# Designing an antibody Fv against bacterial argininosuccinate lyase

Target, argininosuccinate lyase: MKTLISAALVLGALAVHSPAQAEDLEFLLYNDSSSDLVEFNISPASSGDWENDLLEGGYLAPGYEIGVDIADGLTTCIYDIRGIFADGSEAEDFGLNLCDLGEYTFTD

Starting Fv, numbered sequentially along each chain: VH: EVKLEESGGGLVQPGGSMKLSCVASRFTFSEYAMNWVRQSPEKGLEWVAQINIEKYSYATHYAESVKGRFTISRDDSKSSVYLQMNNLRAEDTGIYYCTGQYFDNWGQGTLVTVSA VL: DIVMTQAAPSVPVTPGESVSISCRSSKSKGPFTIIVYVYWFLQRPGQSPQLLIYRESYRASGVPDRFSGSGSGTAFTLRISRVEAEDVGVYYCMQSFMVTATFGAGTKLELK

Every structure and effect on binding described here is a computer prediction, not a measurement.

## Variant 1

What happens when light-chain Tyr37Leu removes a ring from CDR-L1?

Result: Predicted affinity is about level, and the starting Fv remains the working design. Tyrosine rests against target Gly67, whereas leucine finds no lasting partner. Heavy-chain Gln101 also loses its hydrogen bond to the target Gly63 backbone, so both contacts appear dispensable.

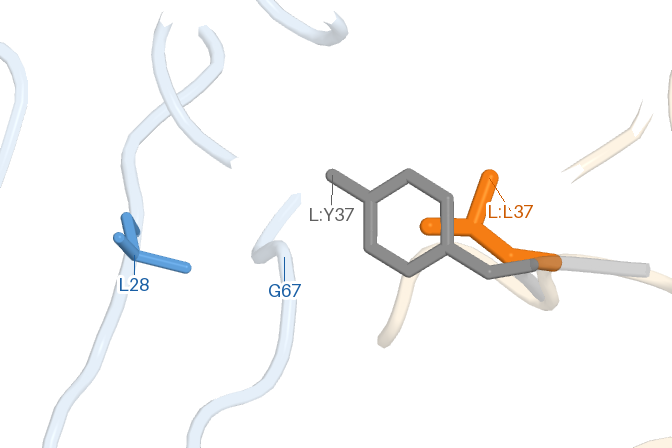
Light-chain Tyr37Leu near target Leu28 and Gly67, with the old side chain gray, the new one orange and target residues blue. Dashes in these pictures mark polar contacts in a single prediction; the text follows the consensus of the predictions, so the two can differ.

## Variant 2

How does heavy-chain Tyr56Asp in CDR-H2 fare alongside light-chain Ser28Tyr, Thr33Ile and Tyr37Arg in CDR-L1?

Result: The predicted loss is large. Heavy-chain Tyr56 ordinarily hydrogen-bonds to target Asp32 and lies against Ser33, Pro62 and Gly63. Aspartate would remove the ring and bring like charges together. However, the variant cannot be placed reliably on the target, and any of the replacements could contribute.

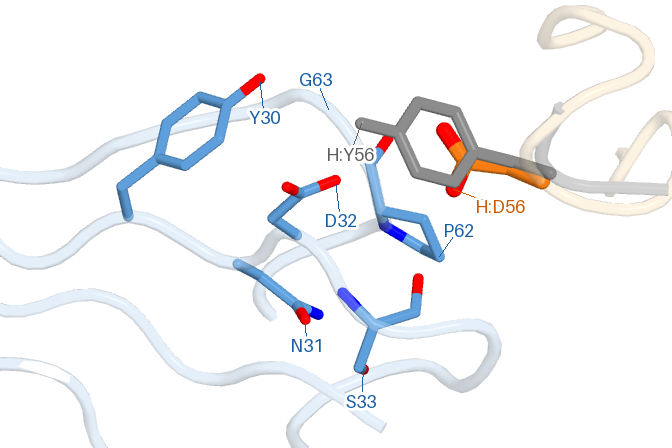
Heavy-chain Tyr56Asp, overlaid on the working design's pose, near target Asp32, Ser33 and Pro62.

## Variant 3

What about heavy-chain Asn52His with light-chain Lys29Leu, Phe97Asp and Met98Leu?

Result: Predicted affinity falls sharply. In CDR-H2, histidine trades a hydrogen bond to the target Pro62 backbone for contact with Tyr64. In CDR-L3, leucine adds contact with target Leu60 and Ile66, but aspartate gives up phenylalanine's packing against Ile66. A charge near that hydrophobic patch is plausibly costly. Light-chain position 29 stays unengaged.

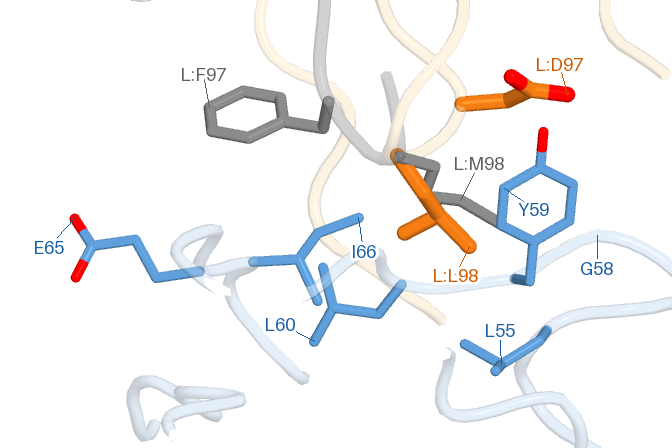
Light-chain Met98Leu and Phe97Asp near target Leu55, Tyr59, Leu60 and Ile66.

## Variant 4

Which way does heavy-chain Asn52Phe, paired with light-chain Thr100Ser, move the prediction?

Result: It gives a predicted loss. Phenylalanine covers target Pro62, Gly63 and Tyr64 but cannot make asparagine's hydrogen bond to the backbone. The CDR-L3 threonine only grazes target Tyr59 and serine loses touch, so the missing bond is the likelier cause.

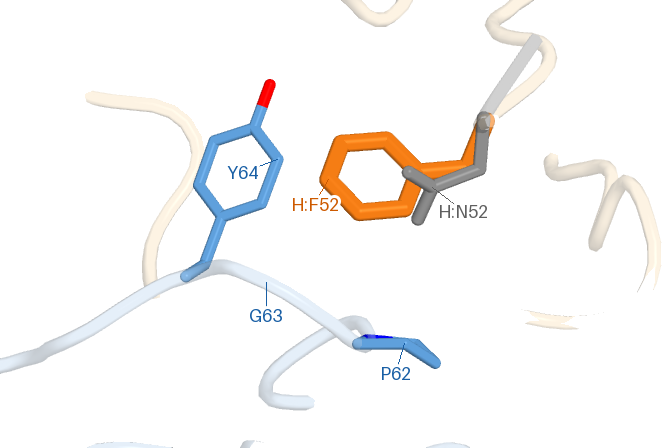
Heavy-chain Asn52Phe beside target Pro62, Gly63 and Tyr64.

## Variant 5

Suppose heavy-chain Tyr56Ile accompanies light-chain Phe32Tyr: what follows?

Result: Predicted affinity falls. Isoleucine retains only target Pro62, and target Asp32 loses both its hydrogen bond and its salt bridge with heavy-chain Lys55. The new CDR-L1 tyrosine hydrogen-bonds to target Asp72, but the pairing hides its individual effect.

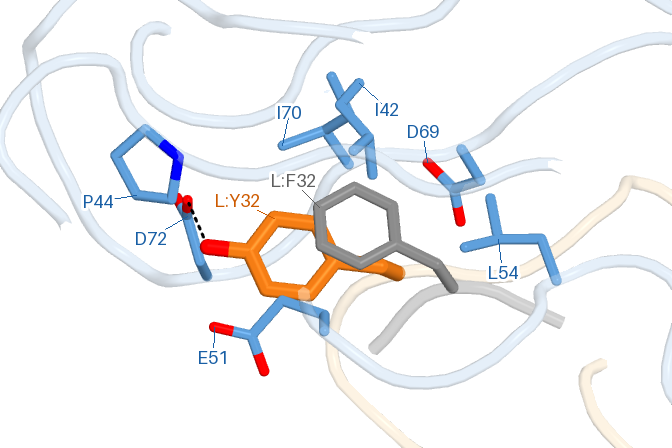
Light-chain Phe32Tyr among target Ile42, Leu54, Ile70 and Asp72.

## Variant 6

What if heavy-chain Gln50Val and Gln101Ile make CDR-H2 and CDR-H3 more hydrophobic?

Result: The prediction hardly moves, and neither is kept. Hydrogen bonds to target Tyr64 and the Gly63 backbone disappear. Valine just brushes Tyr64 while isoleucine stays against it, so nonpolar contact may compensate.

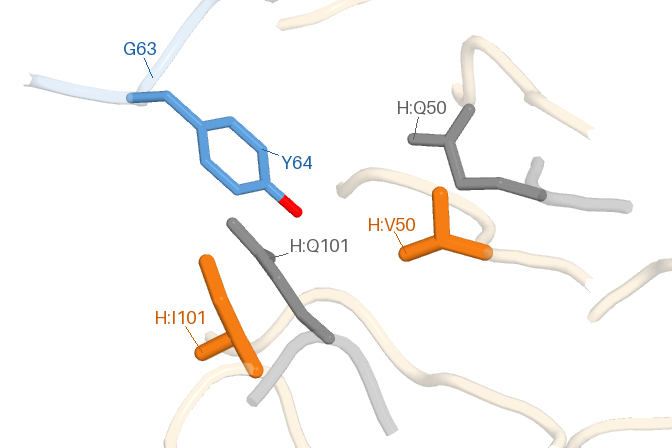
Heavy-chain Gln101Ile and Gln50Val beside target Gly63 and Tyr64.

## Variant 7

Does light-chain Lys27Arg in CDR-L1 make a difference?

Result: Predicted affinity is essentially unchanged, so lysine stays. The positive charge is conserved, and neither side chain holds a stable target contact here.

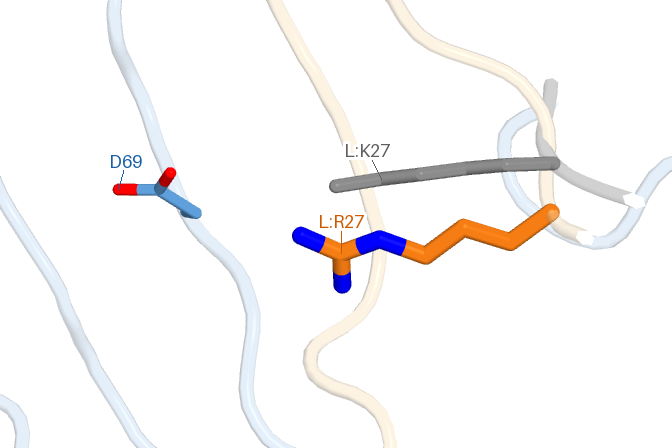
Light-chain Lys27Arg with target Asp69.

## Variant 8

What comes of heavy-chain Gln101Tyr plus light-chain Ser28Tyr, Ile34Arg and Arg55Thr?

Result: A large predicted loss follows. Light-chain position 34 abandons target Leu54 and Ile66 for a salt bridge with Glu56, probably a poor exchange for hydrophobic packing. Light-chain Tyr28 touches that glutamate without serine's hydrogen bond. The heavy-chain tyrosine preserves glutamine's contacts, and the CDR-L2 threonine sheds only a glancing contact with target Leu28.

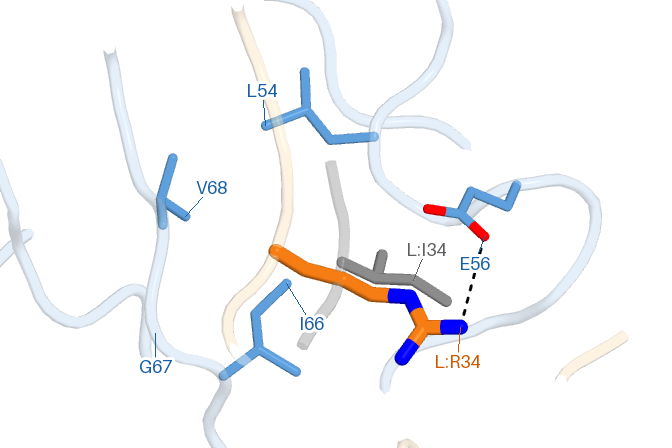
Light-chain Ile34Arg near target Leu54, Glu56 and Ile66.

## Variant 9

How does trimming a carbon from CDR-L1 with light-chain Ile35Val play out?

Result: There is no clear predicted gain or loss, and isoleucine stays. Both residues lie against target Glu26 and the Gly67–Asp69 strand, with a main-chain hydrogen bond to Gly67. Their shared beta-branched shape generally suits strand pairing.

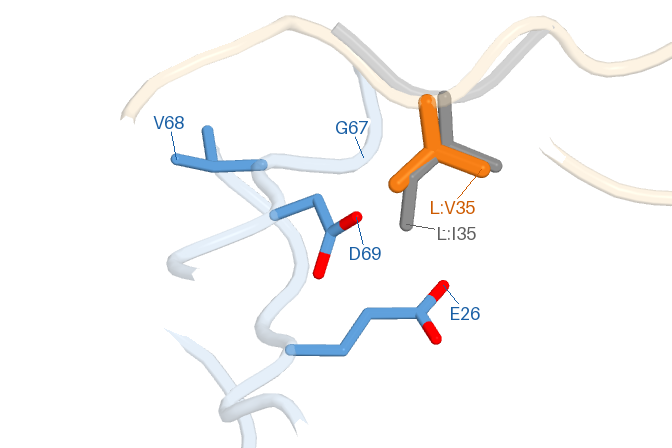
Light-chain Ile35Val against target Glu26, Gly67, Val68 and Asp69.

## Variant 10

What do heavy-chain Lys55His and Tyr56Glu do together?

Result: Predicted affinity drops steeply. No dependable pose emerges, so the new contacts are unknown. Both original residues engage target Asp32, and removing a positive charge while adding a negative one plausibly turns attraction into repulsion.

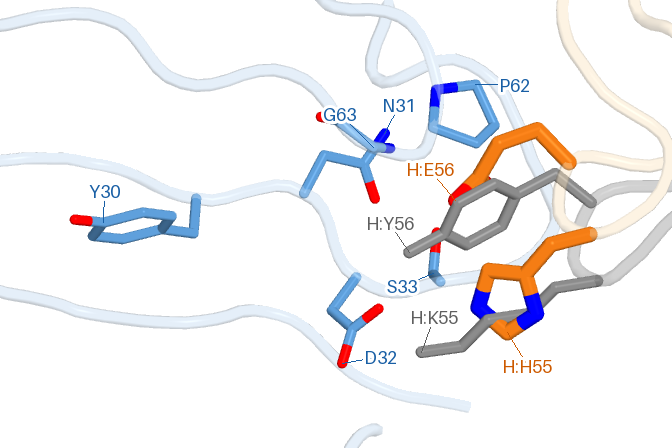
Heavy-chain Tyr56Glu and Lys55His with target Asp32, Ser33 and Pro62.

## Variant 11

And heavy-chain Tyr56Arg and Gln101Asn, combined with light-chain Ser28Trp and Tyr37Asp?

Result: This brings a large predicted loss. Arginine might seem a match for target Asp32, but the variant also alters the partners of target Tyr64, Glu56 and Gly67. Its placement is too uncertain for contacts to explain the outcome.

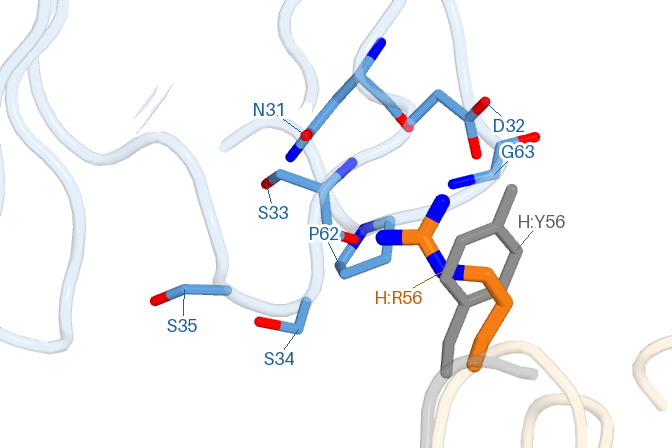
Heavy-chain Tyr56Arg, overlaid on the working design's pose, near target Asp32, Ser33 and Pro62.

## Variant 12

Where do light-chain Thr33Ser and Phe97Tyr take the design?

Result: Predicted affinity rises, and both enter the working design. Serine preserves the main-chain hydrogen bond between CDR-L1 and target Asp69. In CDR-L3, tyrosine exchanges packing against target Ile66 for a hydrogen bond to the Leu55 backbone. Its hydroxyl may explain the gain, though neither replacement is tested alone.

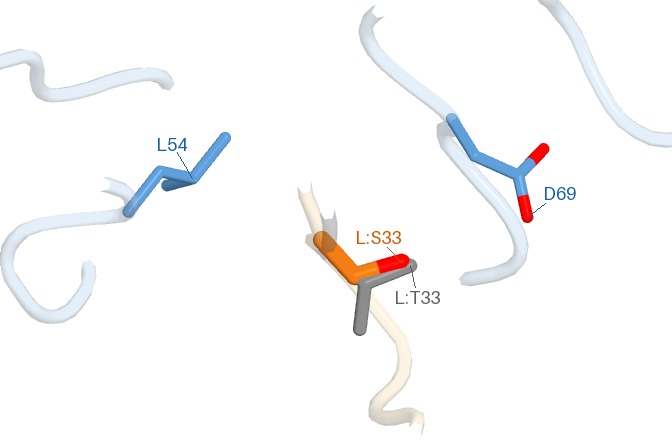
Light-chain Thr33Ser near target Leu54 and Asp69.

## Variant 13

What should we expect from heavy-chain Tyr56Met with light-chain Lys27Asn, Ile34Met and Ile35Asn?

Result: Against the new working design, this is a predicted loss. The heavy-chain methionine keeps only target Pro62, forfeiting the bond to Asp32. Light-chain Asn27 lacks the salt bridge that lysine now makes with target Glu56. Light-chain Asn35 hydrogen-bonds to target Asp69 but covers less of the strand. These sacrifices may outweigh light-chain Met34's added reach to target Phe40, Leu55 and Val68.

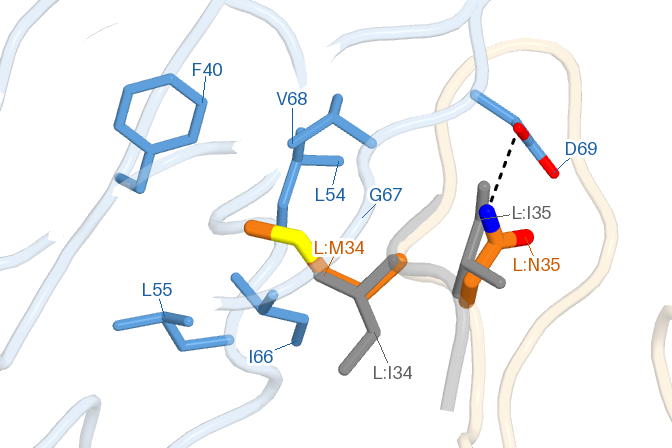
Light-chain Ile34Met and Ile35Asn near target Phe40, Leu54, Gly67 and Asp69.

## Variant 14

How about heavy-chain Tyr56Leu with light-chain Pro31Phe, Ile34Met and Ile35Gln?

Result: Predicted affinity falls a long way. The pose shifts, leucine meets target Tyr59 instead of tyrosine's usual partners, and heavy-chain Lys55 parts from target Asp32. In CDR-L1, phenylalanine keeps proline's contacts, methionine again reaches further, and glutamine hydrogen-bonds to target Glu26 and Asp69. Those additions apparently cannot offset a displaced CDR-H2.

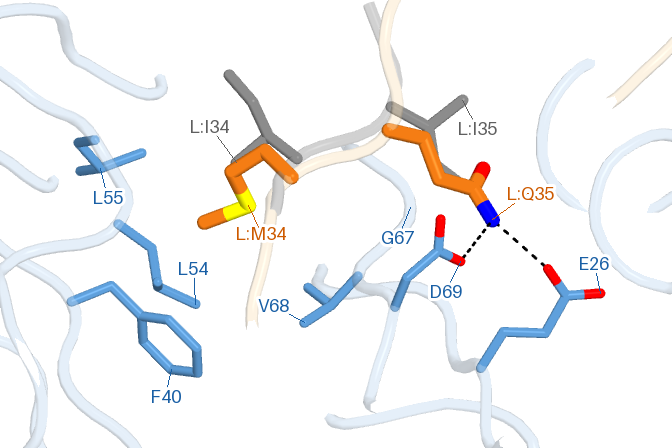
Light-chain Ile35Gln and Ile34Met near target Glu26, Phe40, Leu54 and Asp69.

## Variant 15

What is the effect of heavy-chain Asn52Val together with light-chain Ile35Leu?

Result: The pair produces a predicted loss. Leucine retains isoleucine's contacts, but valine cannot hydrogen-bond to target Pro62 and only skims it. Light-chain Val99 also leaves target Tyr64. As in variant 4, suspicion falls on removing the asparagine.

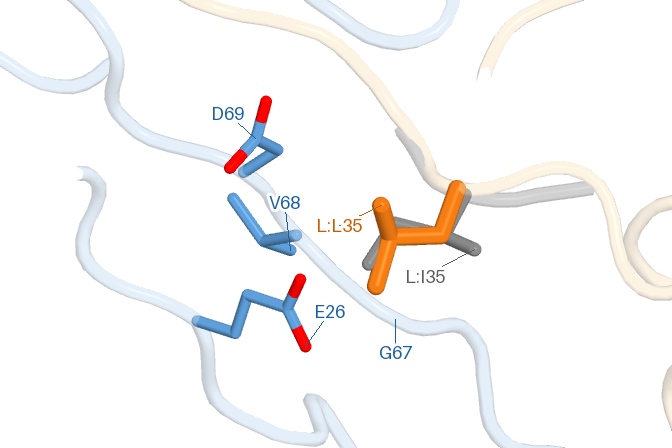
Light-chain Ile35Leu against target Glu26, Gly67, Val68 and Asp69.

## Variant 16

What does light-chain Phe32Tyr do by itself?

Result: It yields a predicted gain and is carried forward. The ring loses target Tyr79 but remains among Ile42, Glu51, Leu54, Ile70 and Asp72, adding a hydrogen bond to Asp72. Tyrosine seems suited to this partly hydrophobic, partly acidic pocket. That points to heavy-chain Tyr56Ile as the liability in variant 5, although the background differs.

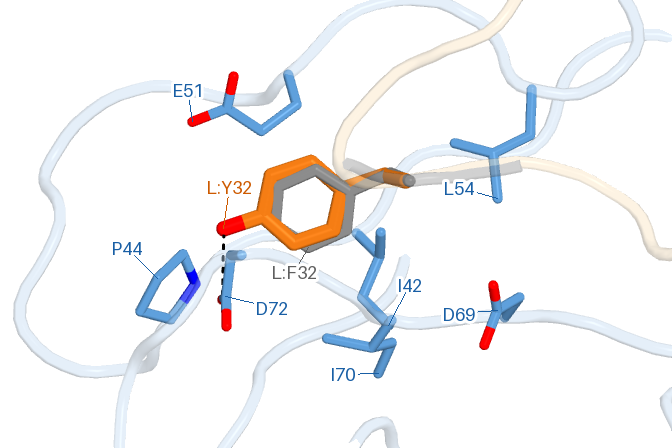
Light-chain Phe32Tyr among target Ile42, Glu51, Leu54, Ile70 and Asp72.

## Variant 17

How does the design respond to light-chain Lys27Tyr, Ile34Leu, Tyr37Trp and Tyr58Asn?

Result: Predicted affinity rises, and all are kept. Light-chain positions 27 and 37, unengaged in the preceding working design, now reach the target. Tyrosine hydrogen-bonds to the target Leu54 backbone and leans on Glu56, while tryptophan spans target Leu28, Glu65, Ile66 and Gly67. Leucine adds target Leu55 to Leu54 and Ile66, and CDR-L2 position 58 remains out of contact. Broader packing probably helps, but no single replacement can claim the gain.

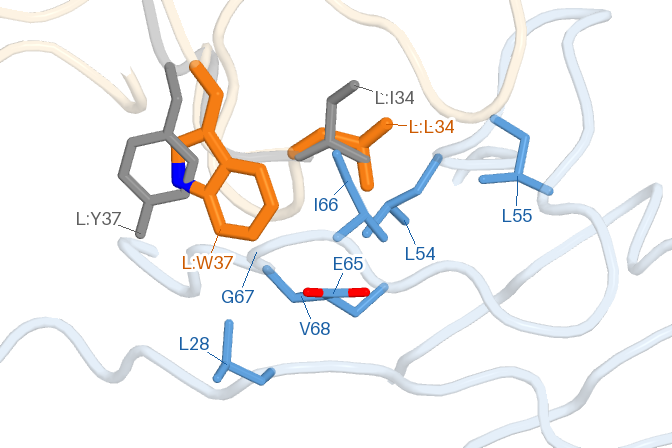
Light-chain Ile34Leu and Tyr37Trp near target Leu28, Leu54, Leu55 and Ile66.

## What this target wants

Variant 17 is the best design overall, with a large predicted gain over the start and a confidently modelled interface. It carries light-chain Lys27Tyr, Phe32Tyr, Thr33Ser, Ile34Leu, Tyr37Trp, Tyr58Asn and Phe97Tyr, with the heavy chain unchanged.

Final design: VH: EVKLEESGGGLVQPGGSMKLSCVASRFTFSEYAMNWVRQSPEKGLEWVAQINIEKYSYATHYAESVKGRFTISRDDSKSSVYLQMNNLRAEDTGIYYCTGQYFDNWGQGTLVTVSA VL: DIVMTQAAPSVPVTPGESVSISCRSSYSKGPYSLIVWVYWFLQRPGQSPQLLIYRESNRASGVPDRFSGSGSGTAFTLRISRVEAEDVGVYYCMQSYMVTATFGAGTKLELK

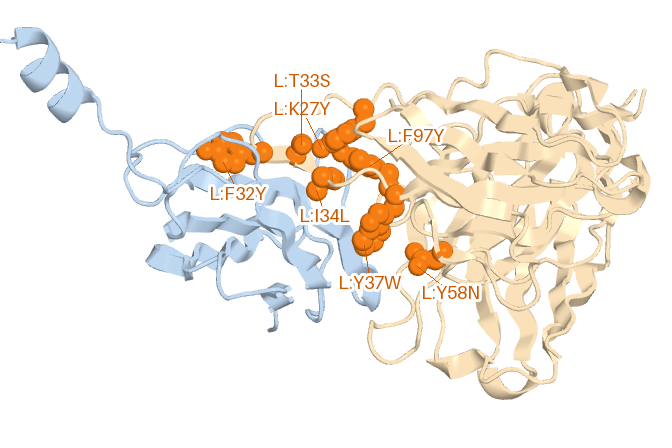
The final complex, with the target pale blue, the binder pale orange and side chains that differ from the start as orange spheres.

On the heavy chain, the predictions favor specific polar partners: Asn52 for the target Pro62 backbone, and Lys55 and Tyr56 for target Asp32. Every variant altering them shows a predicted loss, though always with several replacements at once. Heavy-chain Gln50 and Gln101 tolerate a branched hydrophobic pair.

On the light chain, they favor a CDR-L1 whose backbone at positions 31, 33 and 35 pairs with target Ala71, Asp69 and Gly67. Its preferred side chains are aliphatic at 34 and 35 and aromatic at 27, 32 and 37, with Tyr32 the only gain shown in isolation. In CDR-L3, Tyr97 bonds to the target backbone, while hydrophobic Met98 and Val99 cover target Tyr59.

The predictions argue against acidic residues facing target Asp32, charges beside target Leu54 and Ile66, and giving up CDR-H2's hydrogen bonds for extra contact elsewhere.